Reading a binder's changes against ribosomal protein S8p

The target is the 30S ribosomal protein S8p from Candidatus Micrarchaeota.

Target sequence: MVDKVADAINTIKTNERIGRVECDVPSNKLIKSILEILKSNNYIEGFEEFSVRYKKFLKIKLSNKINGIGVIKPRFTVSKSNMTKYEEMYIPSKDFGMLVISTTEGLLTNKEARAKNIGGSLIMYIY

Starting binder sequence: SDAERRRRARRILAIIRAYADRYENDPDERRRRDAQQILELAERALVGQAYMVFEDLLDIVEEDLQ

The two are predicted to dock like this:
């Protein structure tokens, strides 16, 4: 039952909701990629990786700018032709919030995937 | 369930507290520093409900207690 992405997103959601300024999650390549997108889109202030012995963790600096966040299950396949369906389902509008999509070029937002005209697997939403 | 995850996290924290007490005066400075870091991280994780952190910390602690 270990869904590390879902656990990390729930940790962010919980700590944002209770007003914490930071939280910790286990480090993972996919989670780091997600956090880069969140930082680039100003949903978090940043994050730092640190180690305790052979285990790696991420310290996430929260900024109280997340109104909603969640993983999307199953990871639906999306493309230019059906992107709007998922935008309407998960975020207030295509310009308020974003979807994160796993593509052959890495993780992209819905806006980036449209601009590049590529599809992928839907991972999560945030607004 | 969240209640089960919280109960497990509290059990792990109790183990971590005992571990930190045991190594508080260990002659190896690295061991003392690691034990303190592990305890501090576990205490923050309980407040923030970051339950997966506890599993990684338990792995380390169990190895040291072997």
């Amino acid at each position: 039952m270990v869904d590390k992405v879902a656990d990390a997103i729930n940790t962010i959601k919980t700590n944002e909701r209770i007003g914490r300024v930071e939280c910790d999650v286990p480090s993972n390549k996919l989670i780091k990629s997600i956090l880069e997108i969140l930082k680039s889109n100003n949903y978090i202030e940043g994050f730092e990786e640190f180690s305790v012995r052979y285990k790696k963790f991420l310290k996430i600096k929260l900024s109280n700018k997340i109104n909603g966040i969640g993983v999307i299950k199953p990871r639906f396949t999306v493309s230019k032709s059906n992107m709007t369906k998922y935008e309407e389902m998960y975020i207030p509008s295509k310009d308020f919030g974003m979807l994160v999509i796993s593509t052959t070029e890495g993780l992209l937002t819905n806006k980036e995937a449209r601009a590049k005209n590529i599809g992928g697997s839907l991972i999560m939403y945030i607004y | 369930s969240d209640a089960e995850r919280r109960r497990r996290a509290r059990r792990i924290l109790a183990i971590i507290r005992a571990y930190a007490d045991r190594y508080e005066n260990d002659p190896d400075e690295r061991r003392r520093r690691d034990a303190q870091q592990i305890l501090e991280l576990a205490e923050r994780a309980l407040v923030g409900q970051a339950y997966m952190v506890f599993e990684d910390l338990l792995d380390i602690v169990e190895e040291d207690l072997q």

Every structure and outcome below is computed, not measured: each verdict on binding comes from a predicted model of the complex and a score of its interface.

What happens when the start of the binder's helix 3 is changed by Met52Arg/Val53Ile? The pair is predicted to be neutral, so the starting design remains the best design so far. Met52 lies against the target's Asp7 and Pro26; Arg52 keeps Pro26, adds Lys4 and forms a salt bridge with Asp7. Ile53 still covers the target's Val25, Pro26 and Phe57, and also touches Asp24. Elsewhere, the binder's Gln49 loses its contact with the target's Thr14. The new charge pairing probably does little more than offset what is lost, since arginine also sits near the target's positive Lys4.

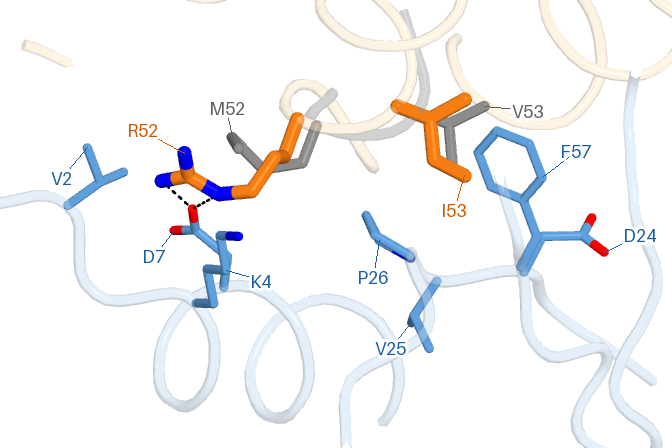
Met52Arg and Val53Ile in close-up, with old side chains gray, new ones orange and target residues, including Asp7, Val25, Pro26 and Phe57, in blue. Here and below, any dashes link polar atoms that lie close in one sampled model; a bond that most other predictions lack is treated as absent in the text.

Can helix 2 and the loop after it take Leu41Glu/Gln49Met? This candidate is a far poorer predicted binder, and neither change is kept. In the best design so far, the binder's Leu41 sits against the target's Asp24, Phe50 and Phe57, while Gln49 touches Thr14. The model finds no reliable placement for the altered binder, so its new contacts cannot be read. A likely reason is that a charged glutamate suits the two phenylalanines poorly, though Gln49Met came along and its share is unknown.

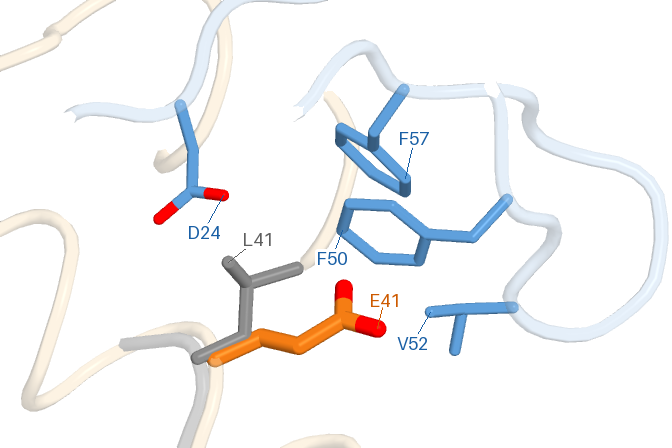
Leu41Glu, laid onto the earlier design's pose, with the target's Asp24, Phe50, Val52 and Phe57.

What do Ala50Gly, in the loop, and Asp56Pro, in helix 3, do together? The pair is predicted to be beneficial and becomes the best design so far. Gly50 barely meets the target's Thr11, much as Ala50 did. Pro56 gives up aspartate's salt bridge with the target's Lys55 but still lies against Lys55 and Phe57. Around them, the binder's Arg44 gains a salt bridge with the target's Glu22 but comes near the positive Arg20, Met52 reaches Ala8, and Val53 loses Val25. Nonpolar proline may suit Phe57 better than a charged aspartate does, but the two changes were not tested apart.

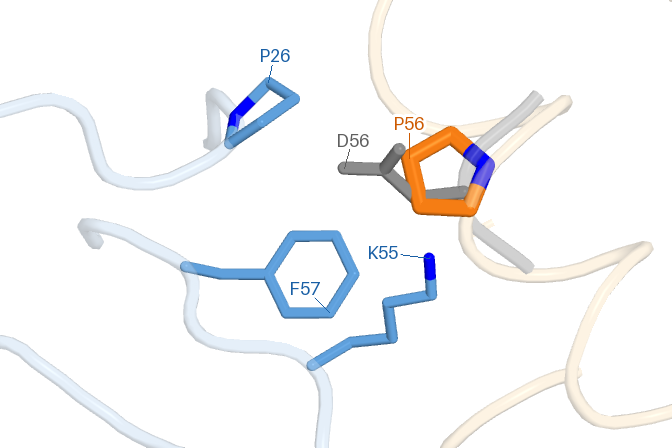
Asp56Pro beside the target's Pro26, Lys55 and Phe57.

Does the binder need its glutamate late in helix 3, or will Glu63Leu do? The change is predicted to be neutral and is not carried forward. Glu63 hydrogen-bonds to the target's Tyr54 and rests against it; Leu63 hardly meets that tyrosine. Also gone is a close approach between two positive side chains, the binder's Arg31 and the target's Arg53. Since this change was made alone, the modelled hydrogen bond to Tyr54 seems to add little to predicted binding.

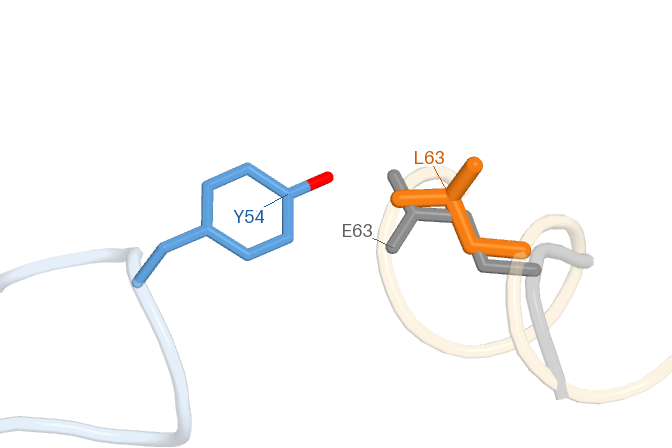
Glu63Leu beside the target's Tyr54.

What if one small helix 2 residue gains a hydroxyl, through Ala45Ser? It is a better predicted binder, and Ser45 joins the best design so far. Ala45 has no steady contact with the target, and Ser45 only grazes Asp24. Next to it, the binder's Arg44 no longer crowds the target's Arg20, but it also loses its salt bridge with Glu22. One contact eased and another lost do not clearly account for the gain. The change was made alone, so the predicted benefit does belong to it.

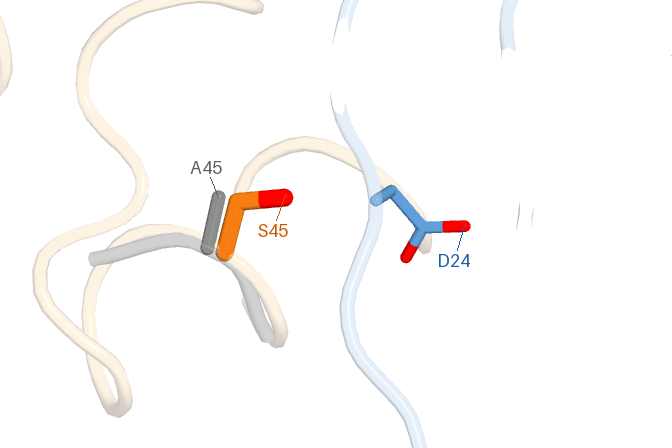
Ala45Ser near the target's Asp24.

How does the interface respond to Gly48Thr, near the end of helix 2, combined with Ile60Leu in helix 3? The pair is predicted to be deleterious, and the best design so far stands. Position 48 keeps the hydrogen bond from its backbone to the target's Asn15. Leu60 touches the same target residues as Ile60, namely Val52, Arg53, Tyr54 and Lys55, and its backbone adds a hydrogen bond to Arg53. The binder's Val53 gains Val25 and Glu63 gains a salt bridge with Arg53, while Asp34 and Asp59 lose some contact with Arg53 and Lys55. These contacts do not explain the decline.

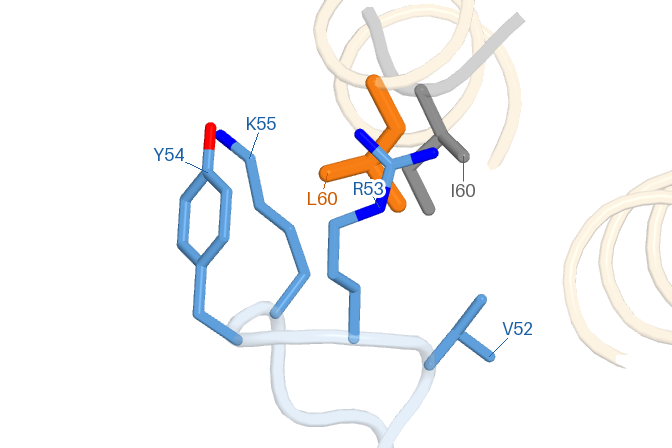
Ile60Leu with the target's Val52, Arg53, Tyr54 and Lys55.

Would a longer acid in helix 3 work, in the pair Gly48Thr/Asp59Glu? This candidate is predicted to be strongly deleterious and is dropped. On paper little has moved: Thr48 keeps the backbone hydrogen bond to the target's Asn15, and Glu59 keeps both the salt bridge and the close contact with Lys55. The binder's Val53 gains Val25, and Gln49 loses Thr14. Glutamate has the same charge as aspartate but is longer, so size may matter here; the contacts themselves do not show why the drop is so large.

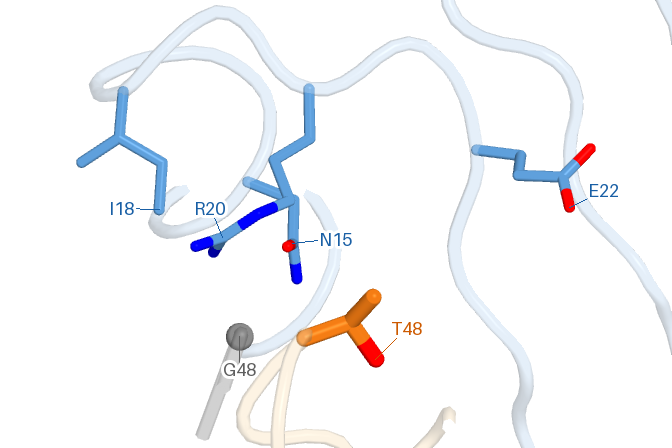
Gly48Thr, from the pair with Asp59Glu, near the target's Asn15, Ile18, Arg20 and Glu22.

And if Gly48Thr is paired instead with Asp21Ala, in helix 1? The result is a poorer predicted binder, and neither change is kept. Position 21 has no steady contact with the target before or after. Thr48 holds the backbone hydrogen bond to the target's Asn15 and also rests against Arg20. As in the previous candidate, Val53 gains Val25 and Gln49 loses Thr14. Threonine is bulkier than glycine, which may be a poor fit at this spot, but Asp21Ala could also contribute.

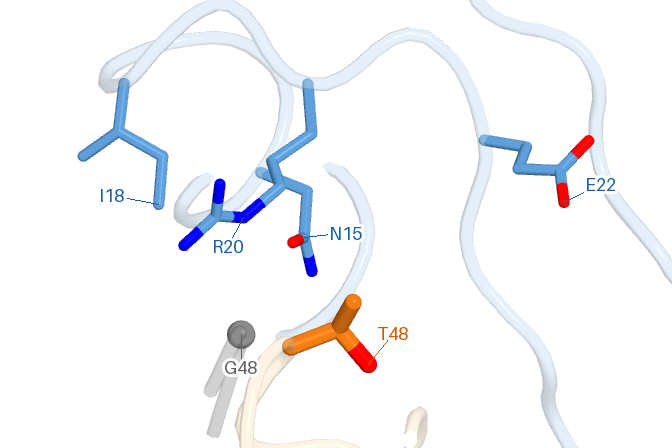
Gly48Thr, from the pair with Asp21Ala, near the target's Asn15, Ile18, Arg20 and Glu22.

What follows from three changes at once, Ala18Pro in helix 1, Gln49Lys in the loop and Met52Gly in helix 3? The trio is predicted to be beneficial, and all three enter the best design so far. Position 18 has no steady contact with the target in either version. Lys49 lies against Thr14 just as Gln49 did. Met52 covers the target's Lys4, Asp7, Ala8, Val25 and Pro26, whereas Gly52 only brushes Asp7 and Pro26; the binder's Val53 also loses Asp24. The improvement comes despite fewer contacts, so the contacts do not explain it, and no single change can claim it.

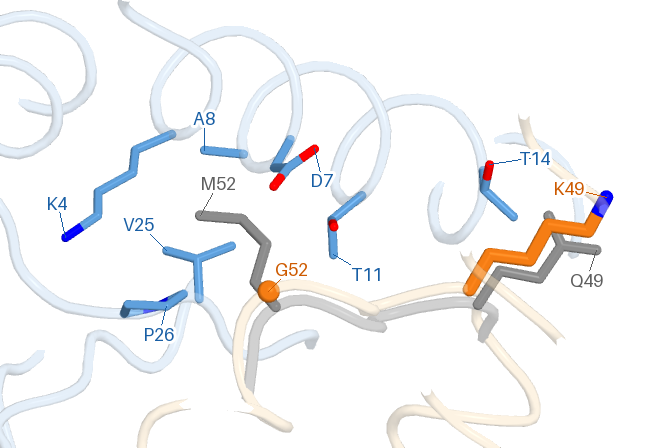
Met52Gly and Gln49Lys near target residues including Asp7, Thr14, Val25 and Pro26.

Can aromatic residues serve in both helices, as Arg44Tyr/Glu63Phe? The pair is a better predicted binder and becomes the best design so far. Arg44 forms a salt bridge with the target's Asp24. Tyr44 gives that up, but it rests against Arg20 and Glu22, and its side chain hydrogen-bonds to the backbone of Glu22; the hydrogen bond from its own backbone to Arg20 is retained. Phe63 has no steady contact, in place of glutamate's hold on Tyr54. The binder's Gly52 gains a backbone hydrogen bond to Asp7. Tyrosine's ring and hydroxyl plausibly let it do two jobs, although Glu63Phe changed at the same time.

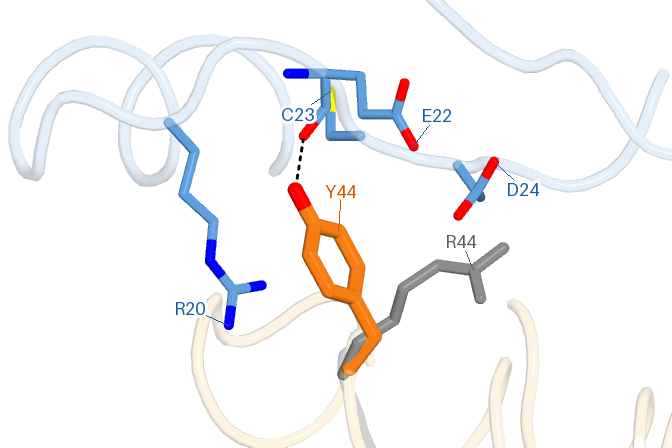
Arg44Tyr with the target's Arg20, Glu22, Cys23 and Asp24.

What if position 44 goes back to arginine, in the set Arg5Gln/Tyr44Arg/Gly48Thr? The candidate is predicted to be strongly deleterious, so Arg5, Tyr44 and Gly48 all stay. Gln5 barely meets the target's Asp7, where Arg5 makes a salt bridge. Arg44 regains its salt bridge with Asp24 but loses tyrosine's contacts and comes near the positive Lys59. Thr48 again keeps the backbone hydrogen bond to Asn15. The binder's Gln37 gains a hydrogen bond to the backbone of Ser51, while Val47, Lys49 and Gly52 lose their contacts with Arg20, Thr14 and Asp7. Losing the charge pairing at position 5 is one likely cost among several.

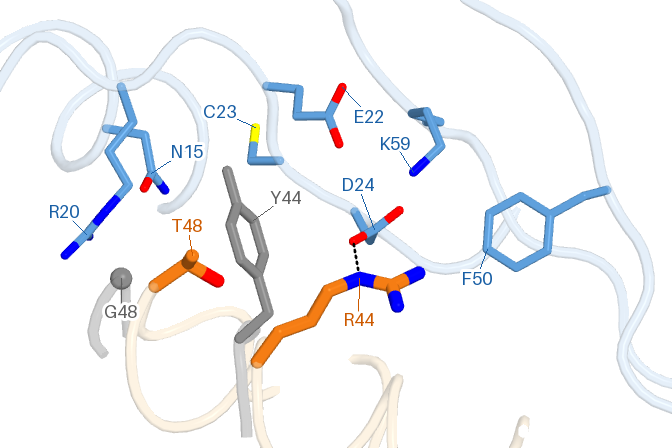
Tyr44Arg and Gly48Thr near target residues including Asn15, Arg20, Glu22, Asp24 and Lys59.

Could helix 2 accept two charges, through Leu41Arg/Val47Glu? It is a far poorer predicted binder, and both changes are discarded. Leu41 sits against the target's Asp24, Phe50 and Phe57, and Val47 against Arg20. With the changes, the model cannot place the binder with confidence. Arginine is opposite in charge to Asp24, yet it fares no better here than glutamate did, which suggests that a charge of either sign sits badly beside the phenylalanines. Val47Glu may share the blame.

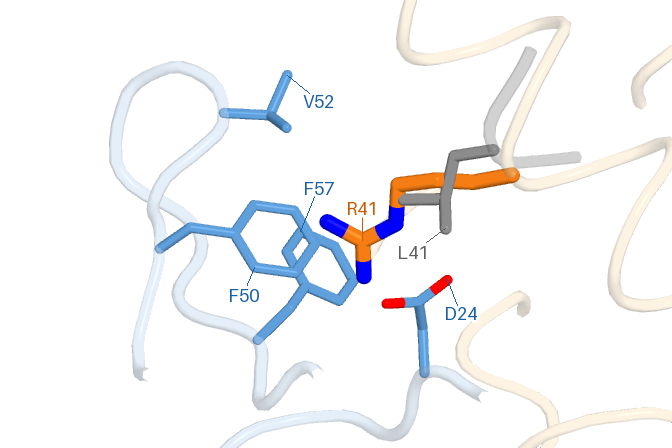
Leu41Arg, laid onto the earlier design's pose, with the target's Asp24, Phe50, Val52 and Phe57.

Can an aromatic ring replace the acid at position 59 of helix 3, as Asp59Tyr? The change is predicted to be strongly deleterious, and Asp59 stays. This aspartate touches the target's Lys55 and forms a salt bridge with it. Tyr59 has no dependable modelled position. Tyrosine carries no negative charge to pair with the lysine, which probably accounts for at least part of the loss; here the change stands alone.

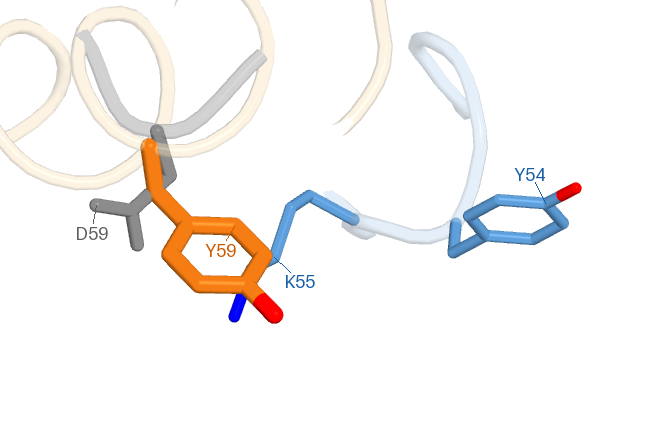
Asp59Tyr beside the target's Tyr54 and Lys55.

Is the acid near the end of helix 3 any more replaceable, as Asp64Tyr? This candidate is a far poorer predicted binder, and the best design so far is unchanged. Asp64 forms a salt bridge with the target's Arg53, and after the change the model gives no trustworthy view of the interface. Losing the negative charge opposite an arginine is the likeliest reason, and again no second change clouds the reading.

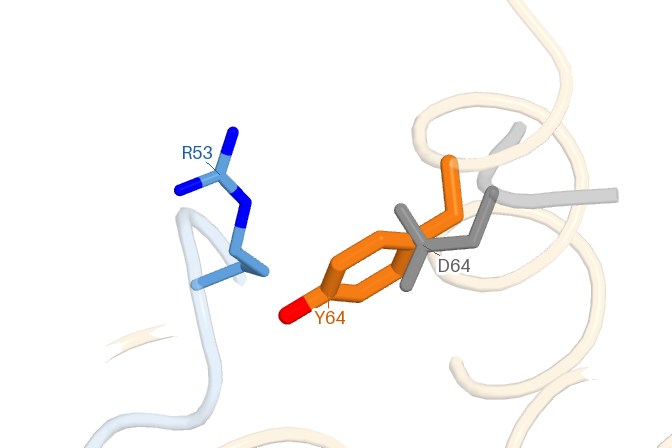
Asp64Tyr beside the target's Arg53.

What do Ile38Gln/Val47Arg do to the nonpolar side of helix 2? The pair is predicted to be strongly deleterious, and both original residues remain. Ile38 lies against the target's Val52, and Val47 against Arg20. The altered binder gets no reliable pose. Swapping two nonpolar side chains for polar or charged ones probably weakens the fit, but the pair does not reveal which swap costs more.

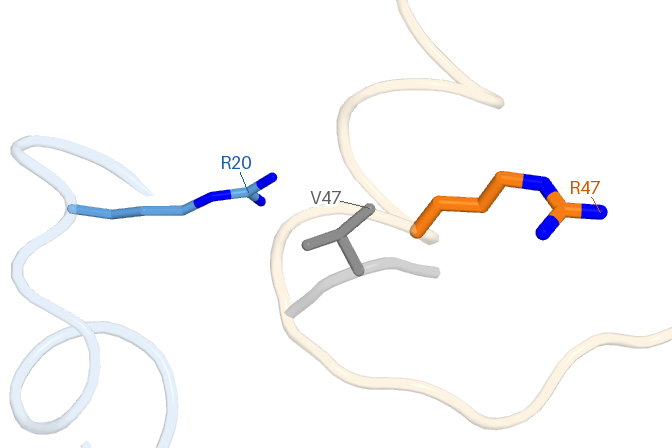
Val47Arg, laid onto the earlier design's pose, with the target's Arg20.

How much can be altered across the interface at once, with Arg5Val/Pro56Lys/Leu57Met? The trio is predicted to be strongly deleterious, and none of it is kept. Arg5 forms a salt bridge with the target's Asp7, Pro56 lies against Lys55 and Phe57, and Leu57 also meets Phe57. No confident placement emerges for the variant. Valine cannot pair with Asp7, and Lys56 would bring a positive charge towards Lys55, so charge is a plausible cause, though the three effects cannot be separated.

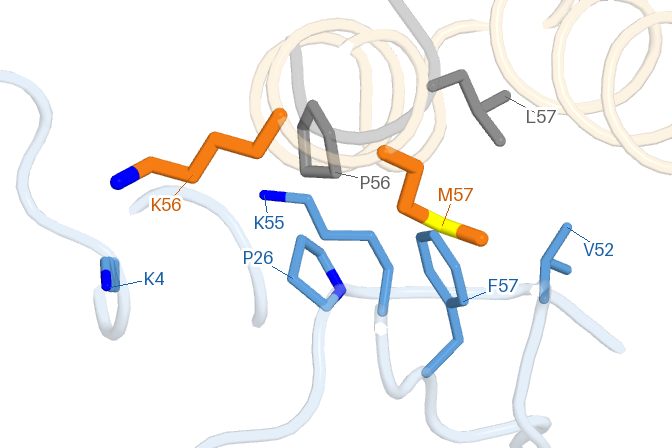
Pro56Lys and Leu57Met, laid onto the earlier design's pose, with target residues including Lys55 and Phe57.

The overall best is therefore the design that carries Ala18Pro, Arg44Tyr, Ala45Ser, Gln49Lys, Ala50Gly, Met52Gly, Asp56Pro and Glu63Phe. It is a far better predicted binder than the starting design.

Final binder sequence: SDAERRRRARRILAIIRPYADRYENDPDERRRRDAQQILELAEYSLVGKGYGVFEPLLDIVEFDLQ

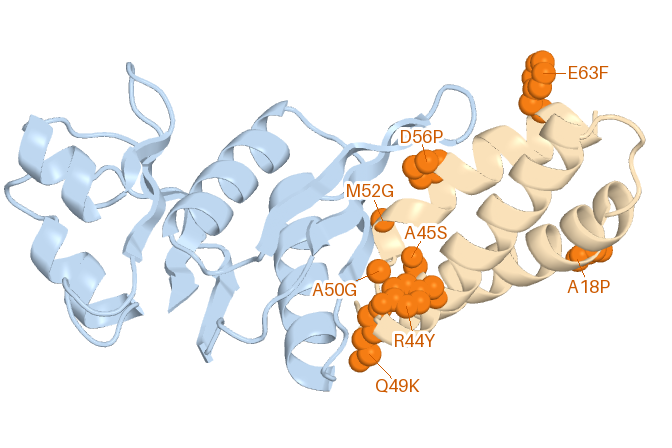
The whole final complex, with the target pale blue, the binder pale orange and the side chains that differ from the start shown as orange spheres.

What does this target want from a binder? The predictions favor a nonpolar core edged with well-placed charges. At the core, the binder's Leu41, Val53, Pro56 and Leu57 meet the target's Phe57, Leu41 also reaches Phe50, and Ile38 and Ile60 cover Val52. Leucine is the safe choice at 41, where both charged replacements fail, each alongside another change. Nonpolar residues also look best at 38 and 47, though these were tested only in combinations.

At the edges, the predictions favor matching charge with opposite charge. Acids at 59 and 64 face the target's Lys55 and Arg53, and tyrosine alone at either position is strongly unfavorable. Aspartate is the acid to keep at 59, since the pair containing glutamate also fares badly. Arginine at 5 faces Asp7, and both sets that replace it lose heavily, with other changes present.

Tyrosine at 44 looks well suited to Arg20 and Glu22, and glycine at 48 is worth keeping: threonine appears in four losing combinations, though never alone. Serine at 45 helps by itself. Position 63 seems forgiving, and a large side chain at 52 seems unnecessary. Above all, avoid putting charge against the phenylalanines, and do not judge a change by its number of contacts alone.